The target is translation initiation factor IF-1 from Candidatus Parcubacteria bacterium.

Target sequence: MSNQDKEGKIILNGIVIESLPDTHFRVQLEDGAVLLAYMSGKMKYNRIRIYVGDKVEIELDSYGGKPKLIRRK

Starting nanobody, numbered sequentially along the chain: QVQLQESGGGLVQAGGSLRLSCAASGRTFNLLAVGWFRQAPGKEREFVAAVLRTGGSTYNADSVKGRFTISRDNAKNTVSLQMNSLKPEDTAVYYCAAILASPSPSSYKWYWGQGTQVTVSS

In silico complex, binder last:
């Protein structure tokens, strides 16, 4: 799939500002808003490590749910 | 708590242009992004374009890159979608959508307009 999901999802850019237990992260968006995101299953399976300061992509699903961290840039 | 009103839809020949507008009202202080989705008959809803609250970053679906431009007019509190080089496959109901952060940082909420029909004839 492209960086825009055709199933009613949007992908936003942010920077990790805090690492939390259970693969959760606080991510600050370009406008200063902060979201609590969790690491995607794909990234966990590939053992991707995320650190404070990393630029990341966050997926929001129009059907709800938690913001999902889907990519380290 | 947020109301969205689309305008600008209609019938246009292939190769033509339309400009959609979305006016937002209500409690918009926690707005993250405003954008456009579309749904054609028999198809799933798909993302078209979005702009962040600050107006700095825009996002476009691959299928409309180079043809559609999203912009925000802070003076009018509106978001517009300029659609150029329209094709019959762009025929759909276009929905304005707003994404608001909830007080909890783990959540967000979507608000939707009622939709405006765009029909591109061959």
């Amino acid at each position: 799939m492209s960086n825009q999901d055709k199933e009613g999802k949007i992908i936003l850019n942010g920077i990790v500002i805090e690492s939390l237990p259970d693969t959760h992260f606080r991510v600050q968006l370009e406008d200063g808003a902060v979201l609590l995101a969790y690491m995607s299953g794909k990234m966990k399976y590939n053992r991707i490590r995320i650190y404070v300061g990393d630029k990341v992509e966050i997926e929001l699903d129009s059907y709800g749910g938690k913001p999902k961290l889907i990519r380290r840039k | 708590q947020v109301q969205l009103q689309e305008s600008g839809g209609g019938l246009v020949q292939a190769g033509g242009s339309l400009r959609l507008s979305c006016a937002a009202s209500g409690r918009t202080f926690n707005l993250l992004a405003v954008g456009w989705f579309r749904q054609a008959p028999g198809k799933e809803r798909e993302f078209v374009a979005a702009v962040l609250r600050t107006g700095g970053s825009t996002y476009n679906a691959d299928s409309v890159k180079g043809r559609f431009t999203i912009s925000r007019d802070n003076a009018k509190n509106t978001v517009s979608l300029q659609m150029n080089s329209l094709k019959p496959e762009d025929t759909a109901v276009y929905y304005c959508a707003a994404i608001l952060a909830s007080p909890s940082p783990s959540s967000y909420k979507w608000y939707w307009g009622q939709g405006t029909q765009v029909t591109v004839s061959s």

All structures and binding changes here are computed predictions, not lab measurements.

Alanine in place of Pro105, in the binder's CDR3, likely gives a far better binder than the starting design. Proline makes no steady contact, whereas alanine packs against the target's Leu35 and forms a backbone hydrogen bond with its Leu36. Proline has no amide hydrogen and restricts the backbone, so removing it probably lets the loop pair with this target strand. This design becomes the baseline.

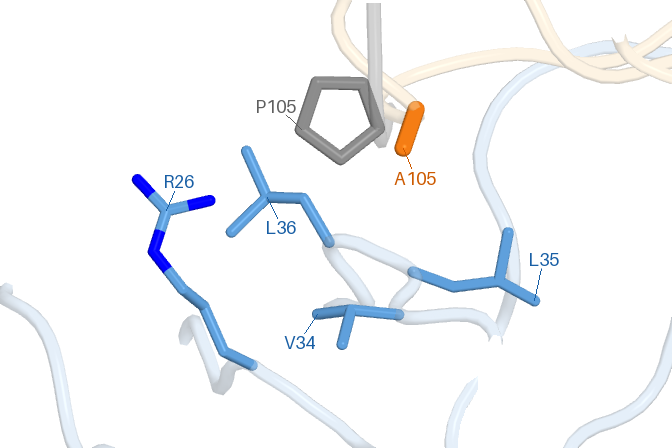
Alanine in place of Pro105 near target Val34, Leu35 and Leu36, with the old side chain gray, the new one orange and target residues blue. Only one of the repeated predictions is pictured each time, with dashes for its possible hydrogen bonds; a bond that most other predictions lack is treated as absent in the text.

With asparagine in place of the binder's Val34 (CDR1) and valine in place of Trp110 (CDR3), predicted binding is better than the baseline's. Position 34 has no steady contact either way. The tryptophan spreads over target Lys9, Ile10 and Leu60 through Ser62, while valine touches only Ser62. The smaller residue may let its neighbors settle in, since binder Phe37 now reaches Ile10 and Trp112 hydrogen-bonds to the Ser62 backbone. Neither change can be credited alone, and both are carried forward.

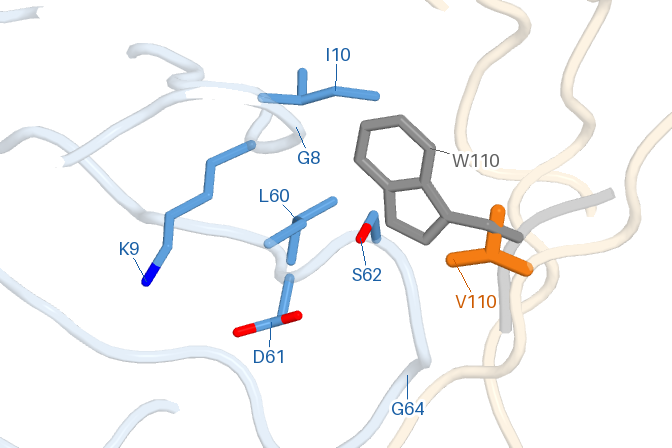
Valine in place of Trp110, with target Lys9, Ile10, Leu60, Asp61 and Ser62.

When glycine is introduced in place of Ser106 in CDR3, modelled binding is greatly weakened. Serine rests against target Leu36, which glycine only grazes, and the binder's Ala105 loses both its packing and its backbone hydrogen bond. Glycine's flexibility probably loosens the stretch of loop that pairs with the target. The baseline stays.

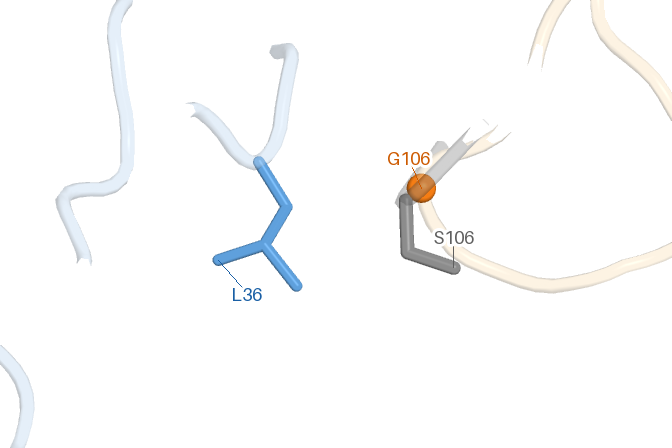
Glycine in place of Ser106, with target Leu36.

Relative to the baseline, glutamate in place of Tyr59 in CDR2 makes a poorer predicted binder. Tyrosine packs on target Leu12 and Asn13 and hydrogen-bonds to the Asn13 backbone and to Glu30. Glutamate hardly reaches the surface, and its negative charge may be unwelcome near the target's acidic Glu30. The change is dropped.

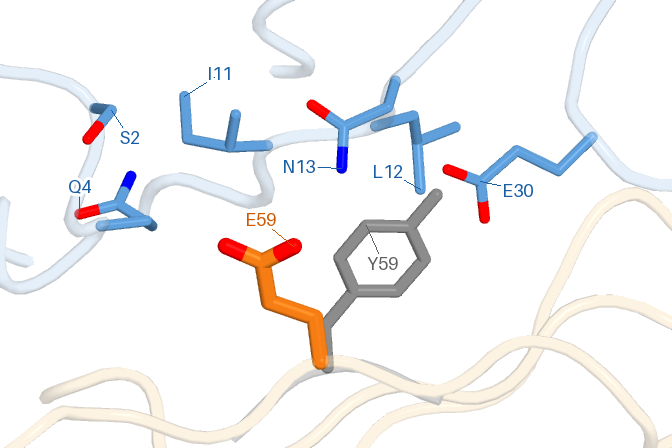
Glutamate in place of Tyr59, with target Leu12, Asn13 and Glu30.

The binder with serine in place of Val110 is expected to bind much less tightly than the baseline. Valine's packing on target Ser62 gives way to hydrogen bonding with the backbone of Asp61 and Ser62, and binder Glu44 ends up near the like-charged target Asp5. The polar contacts apparently do not make up for a nonpolar side chain here, so valine stays.

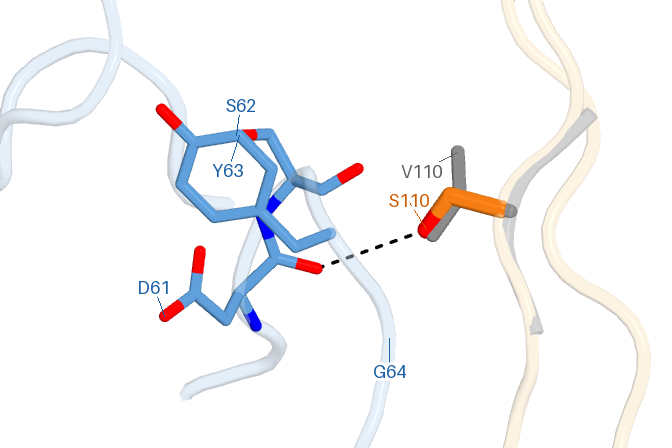
Serine in place of Val110, with target Asp61, Ser62 and Tyr63.

Phenylalanine in place of Leu52 (CDR2), together with threonine in place of Ser106, likely gives a far poorer binder. In the baseline, Leu52 nestles among target Leu12, Leu29, Glu30 and Asp31, and Ser106 sits against Leu36. Both replacements add bulk, so crowding is plausible, but no reliable complex emerges to show which is responsible. Neither is kept.

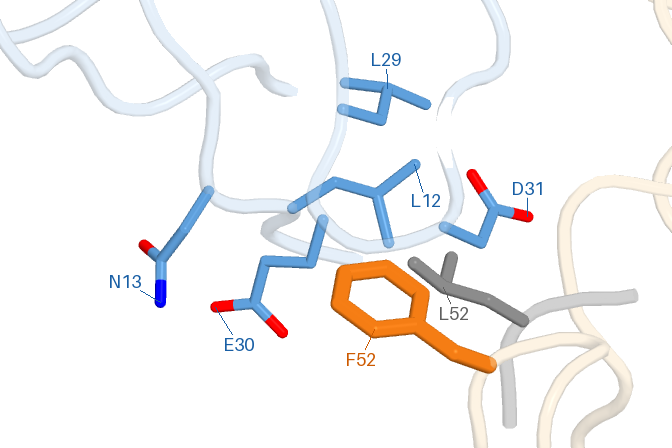
Phenylalanine in place of Leu52, with target Leu12, Leu29, Glu30 and Asp31.

With histidine in place of Leu52, computed binding is far worse than the baseline's. Histidine still touches target Leu12 and hydrogen-bonds to Glu30, and binder Arg53 gains a salt bridge to Asp31. However, position 52 no longer packs on Leu29 or Asp31, and the binder's Ser57 and Tyr59 lose their contacts with Glu30. The site seems to suit an aliphatic side chain better than a ring, and leucine stays.

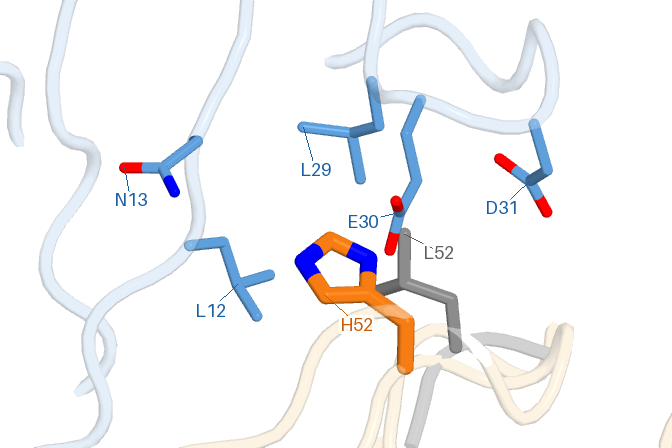
Histidine in place of Leu52, with target Leu12, Leu29, Glu30 and Asp31.

When threonine in place of Ser107 and methionine in place of Tyr108 are introduced into CDR3, predicted binding falls sharply. Tyrosine lies against target Leu60, Asp61 and the loop from Gly64 to Pro67, hydrogen-bonding to the Asp61 backbone. Methionine keeps Leu60, Pro67 and a backbone bond to Gly65, and reaches Leu35, but loses that Asp61 bond and much of the loop packing. Threonine rests on Gly65, which serine only brushes. The missing tyrosine is the likelier cause, though it is not isolated, and the pair is dropped.

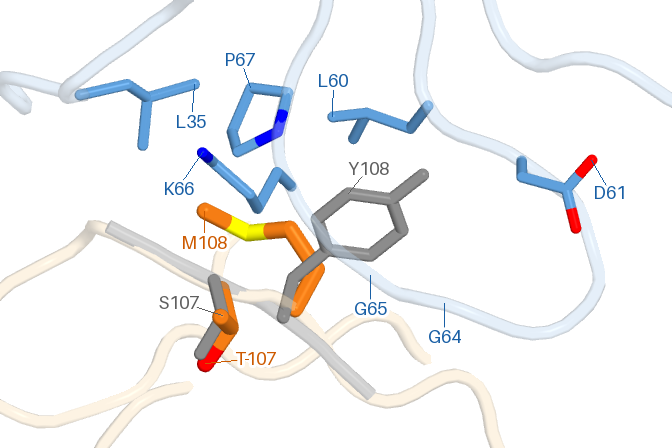
Methionine in place of Tyr108 and threonine in place of Ser107, with target Leu60, Asp61 and Gly64 to Pro67.

Relative to the baseline, phenylalanine in place of Tyr59 plus alanine in place of Ile99 (CDR3) makes a much poorer predicted binder. There is no trustworthy pose to inspect. Phenylalanine lacks the hydroxyl for tyrosine's hydrogen bonds, and alanine is probably too short to cover target Ile10 and Leu60 as isoleucine does. Either could matter, and the baseline stands.

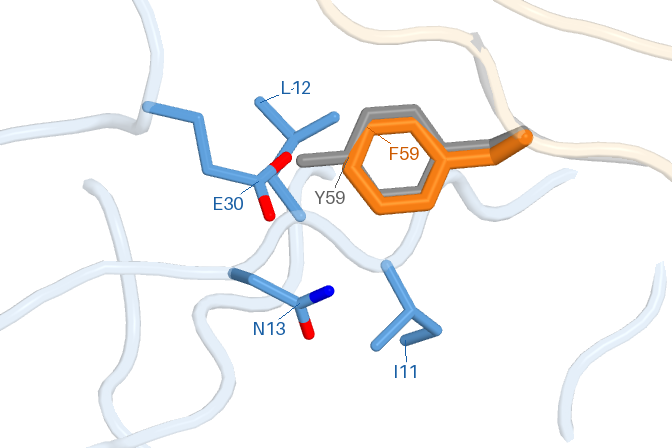
Phenylalanine in place of Tyr59, laid onto the baseline's pose, with target Leu12, Asn13 and Glu30.

The binder with leucine in place of Ser57 (CDR2) and aspartate in place of Tyr108 should, by prediction, bind far more weakly than the baseline. Its placement on the target is uncertain. Leucine adds a greasy group where serine meets target Glu30, and aspartate swaps a broad ring for a short acid near Leu60 and Asp61. Both look like chemical mismatches, and neither is kept.

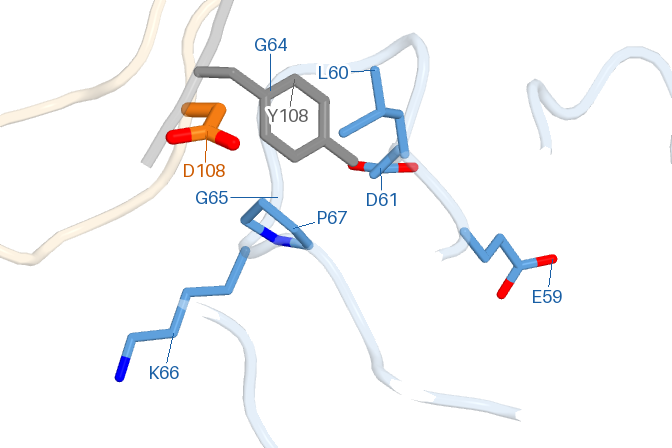
Aspartate in place of Tyr108, with target Leu60, Asp61 and Gly64 to Pro67.

Isoleucine in place of Leu32 (CDR1), with arginine in place of Tyr108, likely gives a much poorer binder. Leu32 packs on target Leu35 in the baseline, but this design has no dependable pose to compare. Arginine might seem a good partner for target Asp61, yet tyrosine bonds to that residue's backbone, and a flexible, charged chain may not reproduce the ring's fit. The effects cannot be separated, and both changes are dropped.

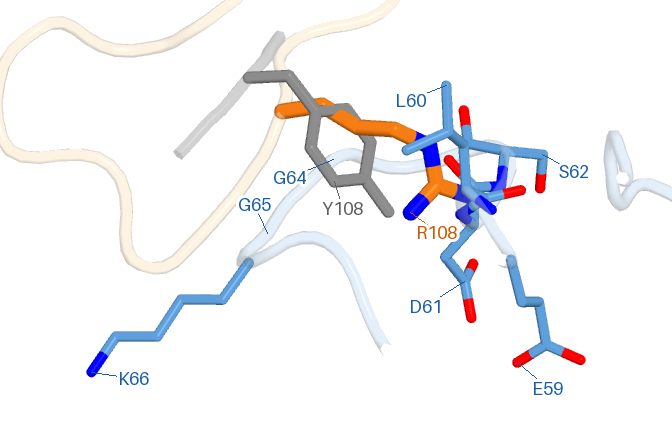
Arginine in place of Tyr108, laid onto the baseline's pose, with target Leu60, Asp61 and Gly64 to Lys66.

With glutamate in place of Leu32 and leucine in place of Ala50 (CDR2), modelled binding is far worse than the baseline's. Glutamate still touches target Leu35, but puts a charge against a hydrophobic side chain. The new leucine packs on target Ile10, which alanine scarcely reaches, while binder Phe47 loses Ile10 and Leu52 loses Leu12. The added bulk may simply displace its neighbors, though either change could be the cause. The baseline is unchanged.

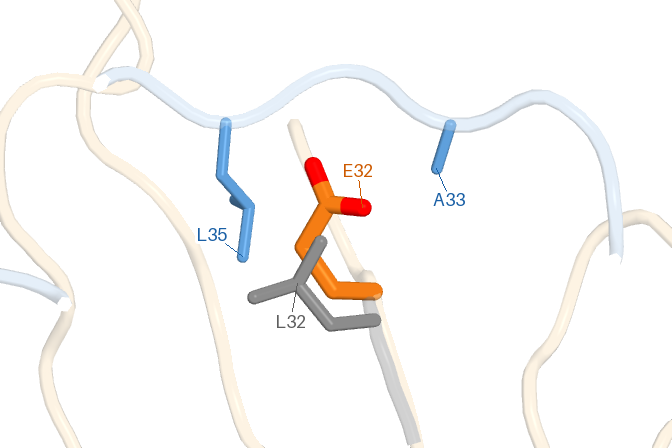
Glutamate in place of Leu32, with target Ala33 and Leu35.

When isoleucine in place of Ser106 is introduced along with arginine in place of Tyr108, predicted binding is greatly weakened. No convincing complex forms. The pair puts a bulky, branched residue where serine meets target Leu36 and removes the ring that lies against the Gly64 to Pro67 loop, so it may disturb both CDR3 footholds. Neither change is kept.

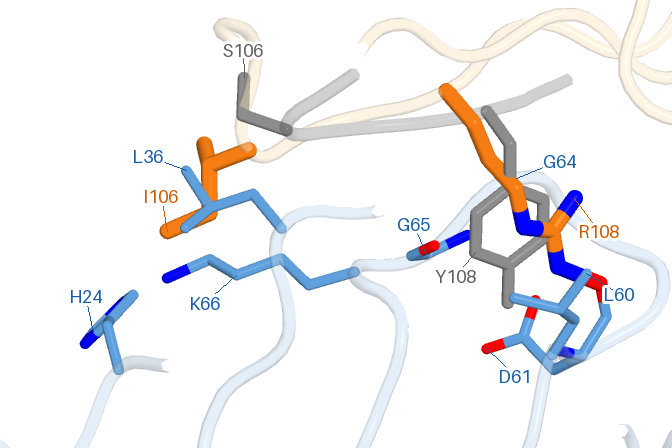
Arginine in place of Tyr108 and isoleucine in place of Ser106, with target Leu36, Leu60, Asp61 and Gly65.

Relative to the baseline, phenylalanine in place of Leu52 with glycine in place of Ser107 makes a far poorer predicted binder, with no reliable pose. Ser107 only skims target Gly65 to Pro67, and every ring tried at position 52 has fared badly, so suspicion falls on phenylalanine. Glycine could also loosen CDR3, however. The baseline stays.

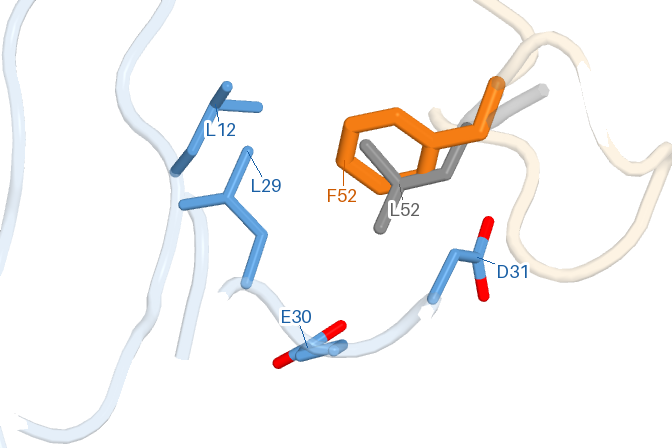
Phenylalanine in place of Leu52, with target Leu12 and Leu29 to Asp31.

The binder with leucine in place of both Ala33 (CDR1) and Ala101 (CDR3) is predicted to bind more tightly than the baseline. Neither alanine makes much contact, whereas Leu33 packs on target Ile10 and Leu12, and Leu101 on target Leu35. The longer side chains appear to fill gaps over hydrophobic surface, even though binder Leu52 gives up Leu12 and Glu30. Their separate contributions are unknown, and the pair forms the new baseline.

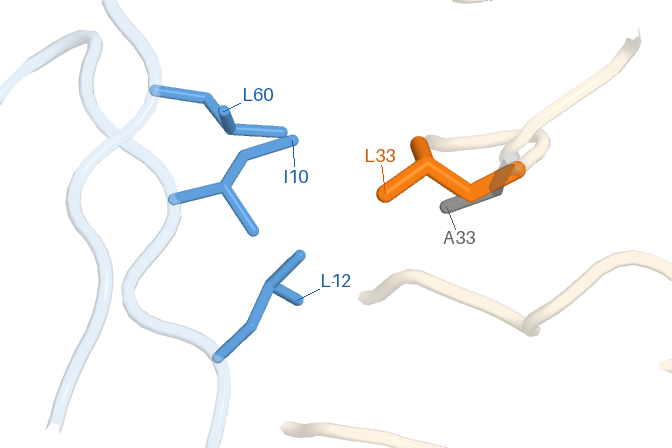
Leucine in place of Ala33, with target Ile10, Leu12 and Leu60.

Threonine in place of Ser104 (CDR3), together with isoleucine in place of Val110, likely gives a poorer binder than this baseline. Threonine, like serine, only grazes target Leu36, and isoleucine packs on Ser62 as valine does. The contacts do not explain the decline, and both changes are dropped.

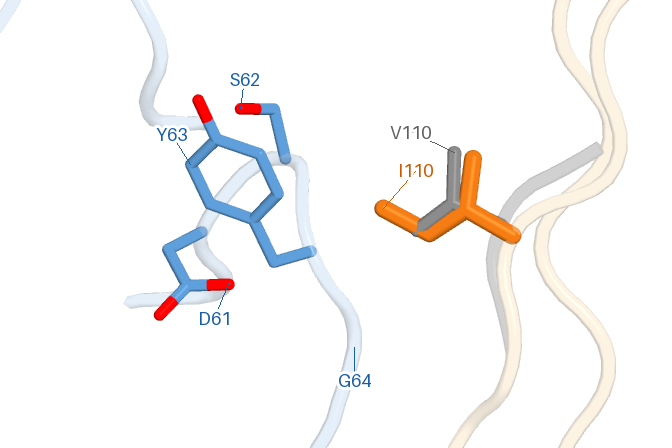
Isoleucine in place of Val110, with target Asp61, Ser62 and Tyr63.

With tryptophan in place of Arg53 (CDR2) and glycine in place of Val110, computed binding is much worse than the baseline's. Position 53 loses its backbone hydrogen bond to target Asp31, along with a positive charge beside that acidic loop. Glycine makes a backbone bond with target Tyr63 but no longer packs on Ser62. This echoes the serine result at position 110, although tryptophan may contribute too. Neither is kept.

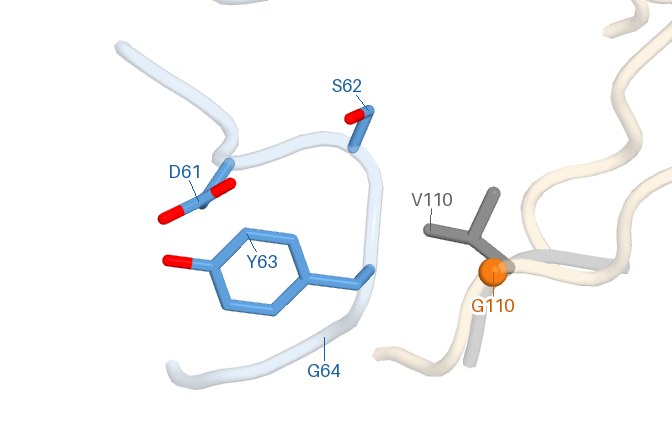
Glycine in place of Val110, with target Ser62 and Tyr63.

When alanine in place of Ser57 and glycine in place of Tyr59 are introduced, predicted binding is essentially unchanged. Alanine still packs on target Glu30 without the hydrogen bond, and glycine gives up tyrosine's contacts with Leu12 and Asn13. Tyrosine thus looks dispensable in this setting, perhaps because binder Leu33 now covers Leu12. The earlier glutamate result may also owe more to added charge than to the missing ring. The baseline stays.

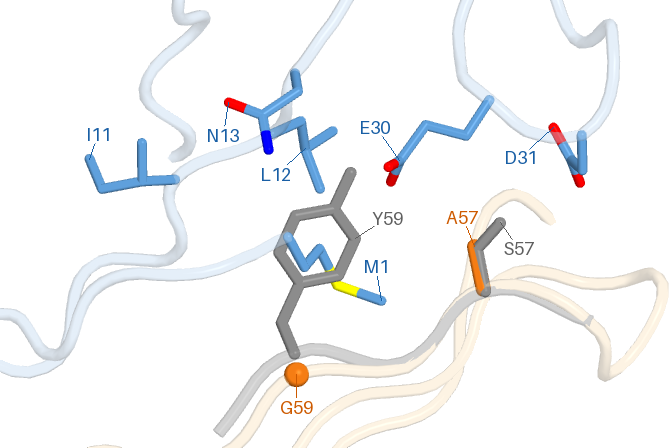
Glycine in place of Tyr59 and alanine in place of Ser57, with target Leu12, Asn13 and Glu30.

Relative to the baseline, lysine in place of Thr54 (CDR2) with isoleucine in place of Ala105 makes a roughly equivalent predicted binder. Lysine keeps the packing on target Asp31 and adds a backbone hydrogen bond, but no salt bridge. Isoleucine preserves the backbone bond to Leu36 and packs on target Val34 and Leu35, while binder Leu32 loses Leu35 and Leu52 loses Leu29. Gains and losses may cancel, and the pair is not carried forward.

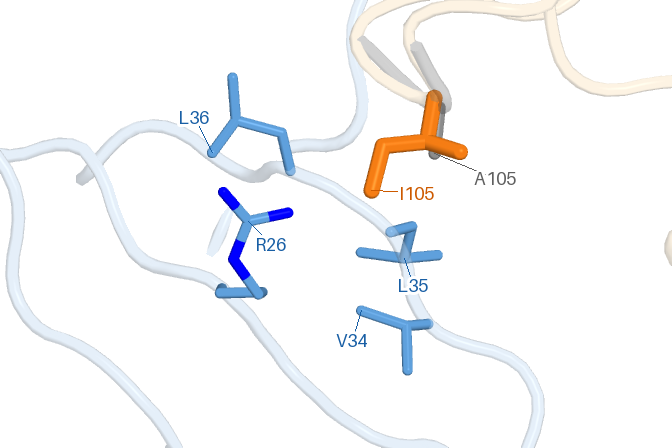
Isoleucine in place of Ala105, with target Val34, Leu35 and Leu36.

The best design overall carries Leu33, Asn34, Leu101, Ala105 and Val110. It has a confidently modelled interface and is predicted to bind far better than the starting nanobody.

Final sequence: QVQLQESGGGLVQAGGSLRLSCAASGRTFNLLLNGWFRQAPGKEREFVAAVLRTGGSTYNADSVKGRFTISRDNAKNTVSLQMNSLKPEDTAVYYCAAILLSPSASSYKVYWGQGTQVTVSS

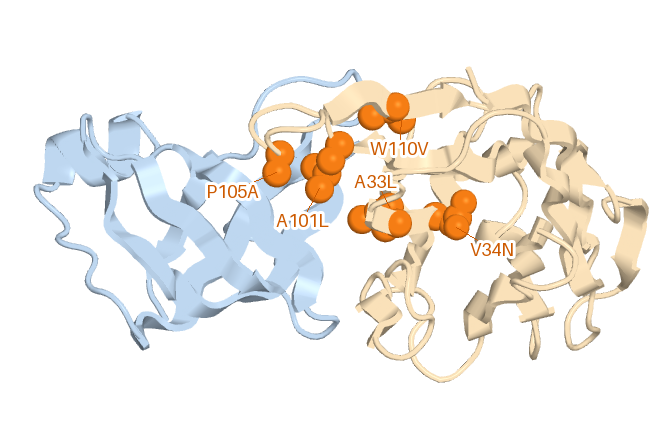
The whole final complex, with the target pale blue, the binder pale orange and side chains that differ from the start as orange spheres.

For this target, the predictions favor a CDR3 that pairs with the backbone of target Leu36. That suggests avoiding proline at binder position 105, where alanine works and isoleucine seems tolerated, and keeping serine at 106. They also favor Tyr108 against target Leu60, Asp61 and the Gly64 to Pro67 loop, although its replacements were only tested alongside other changes. At 110, a compact nonpolar valine against target Ser62 does best.

The target's hydrophobic strand residues appear to want aliphatic partners: binder Leu33 on Ile10 and Leu12, Leu32 and Leu101 on Leu35, Ile99 on Leu60, and Leu52 on Leu29. Framework Phe37 and Phe47 add cover over target Ile10. The binder's side chains at 57 and 59 seem less important, since they can be trimmed together in the best design.

The predictions argue against glycine at 106, rings at 52, glutamate at 59 and serine at 110. With less certainty, they also disfavor extra bulk at 50 or 106, charge at 32 or 108, and glycine at 110. New side-chain hydrogen bonds do not appear to pay when they cost well-fitted nonpolar packing.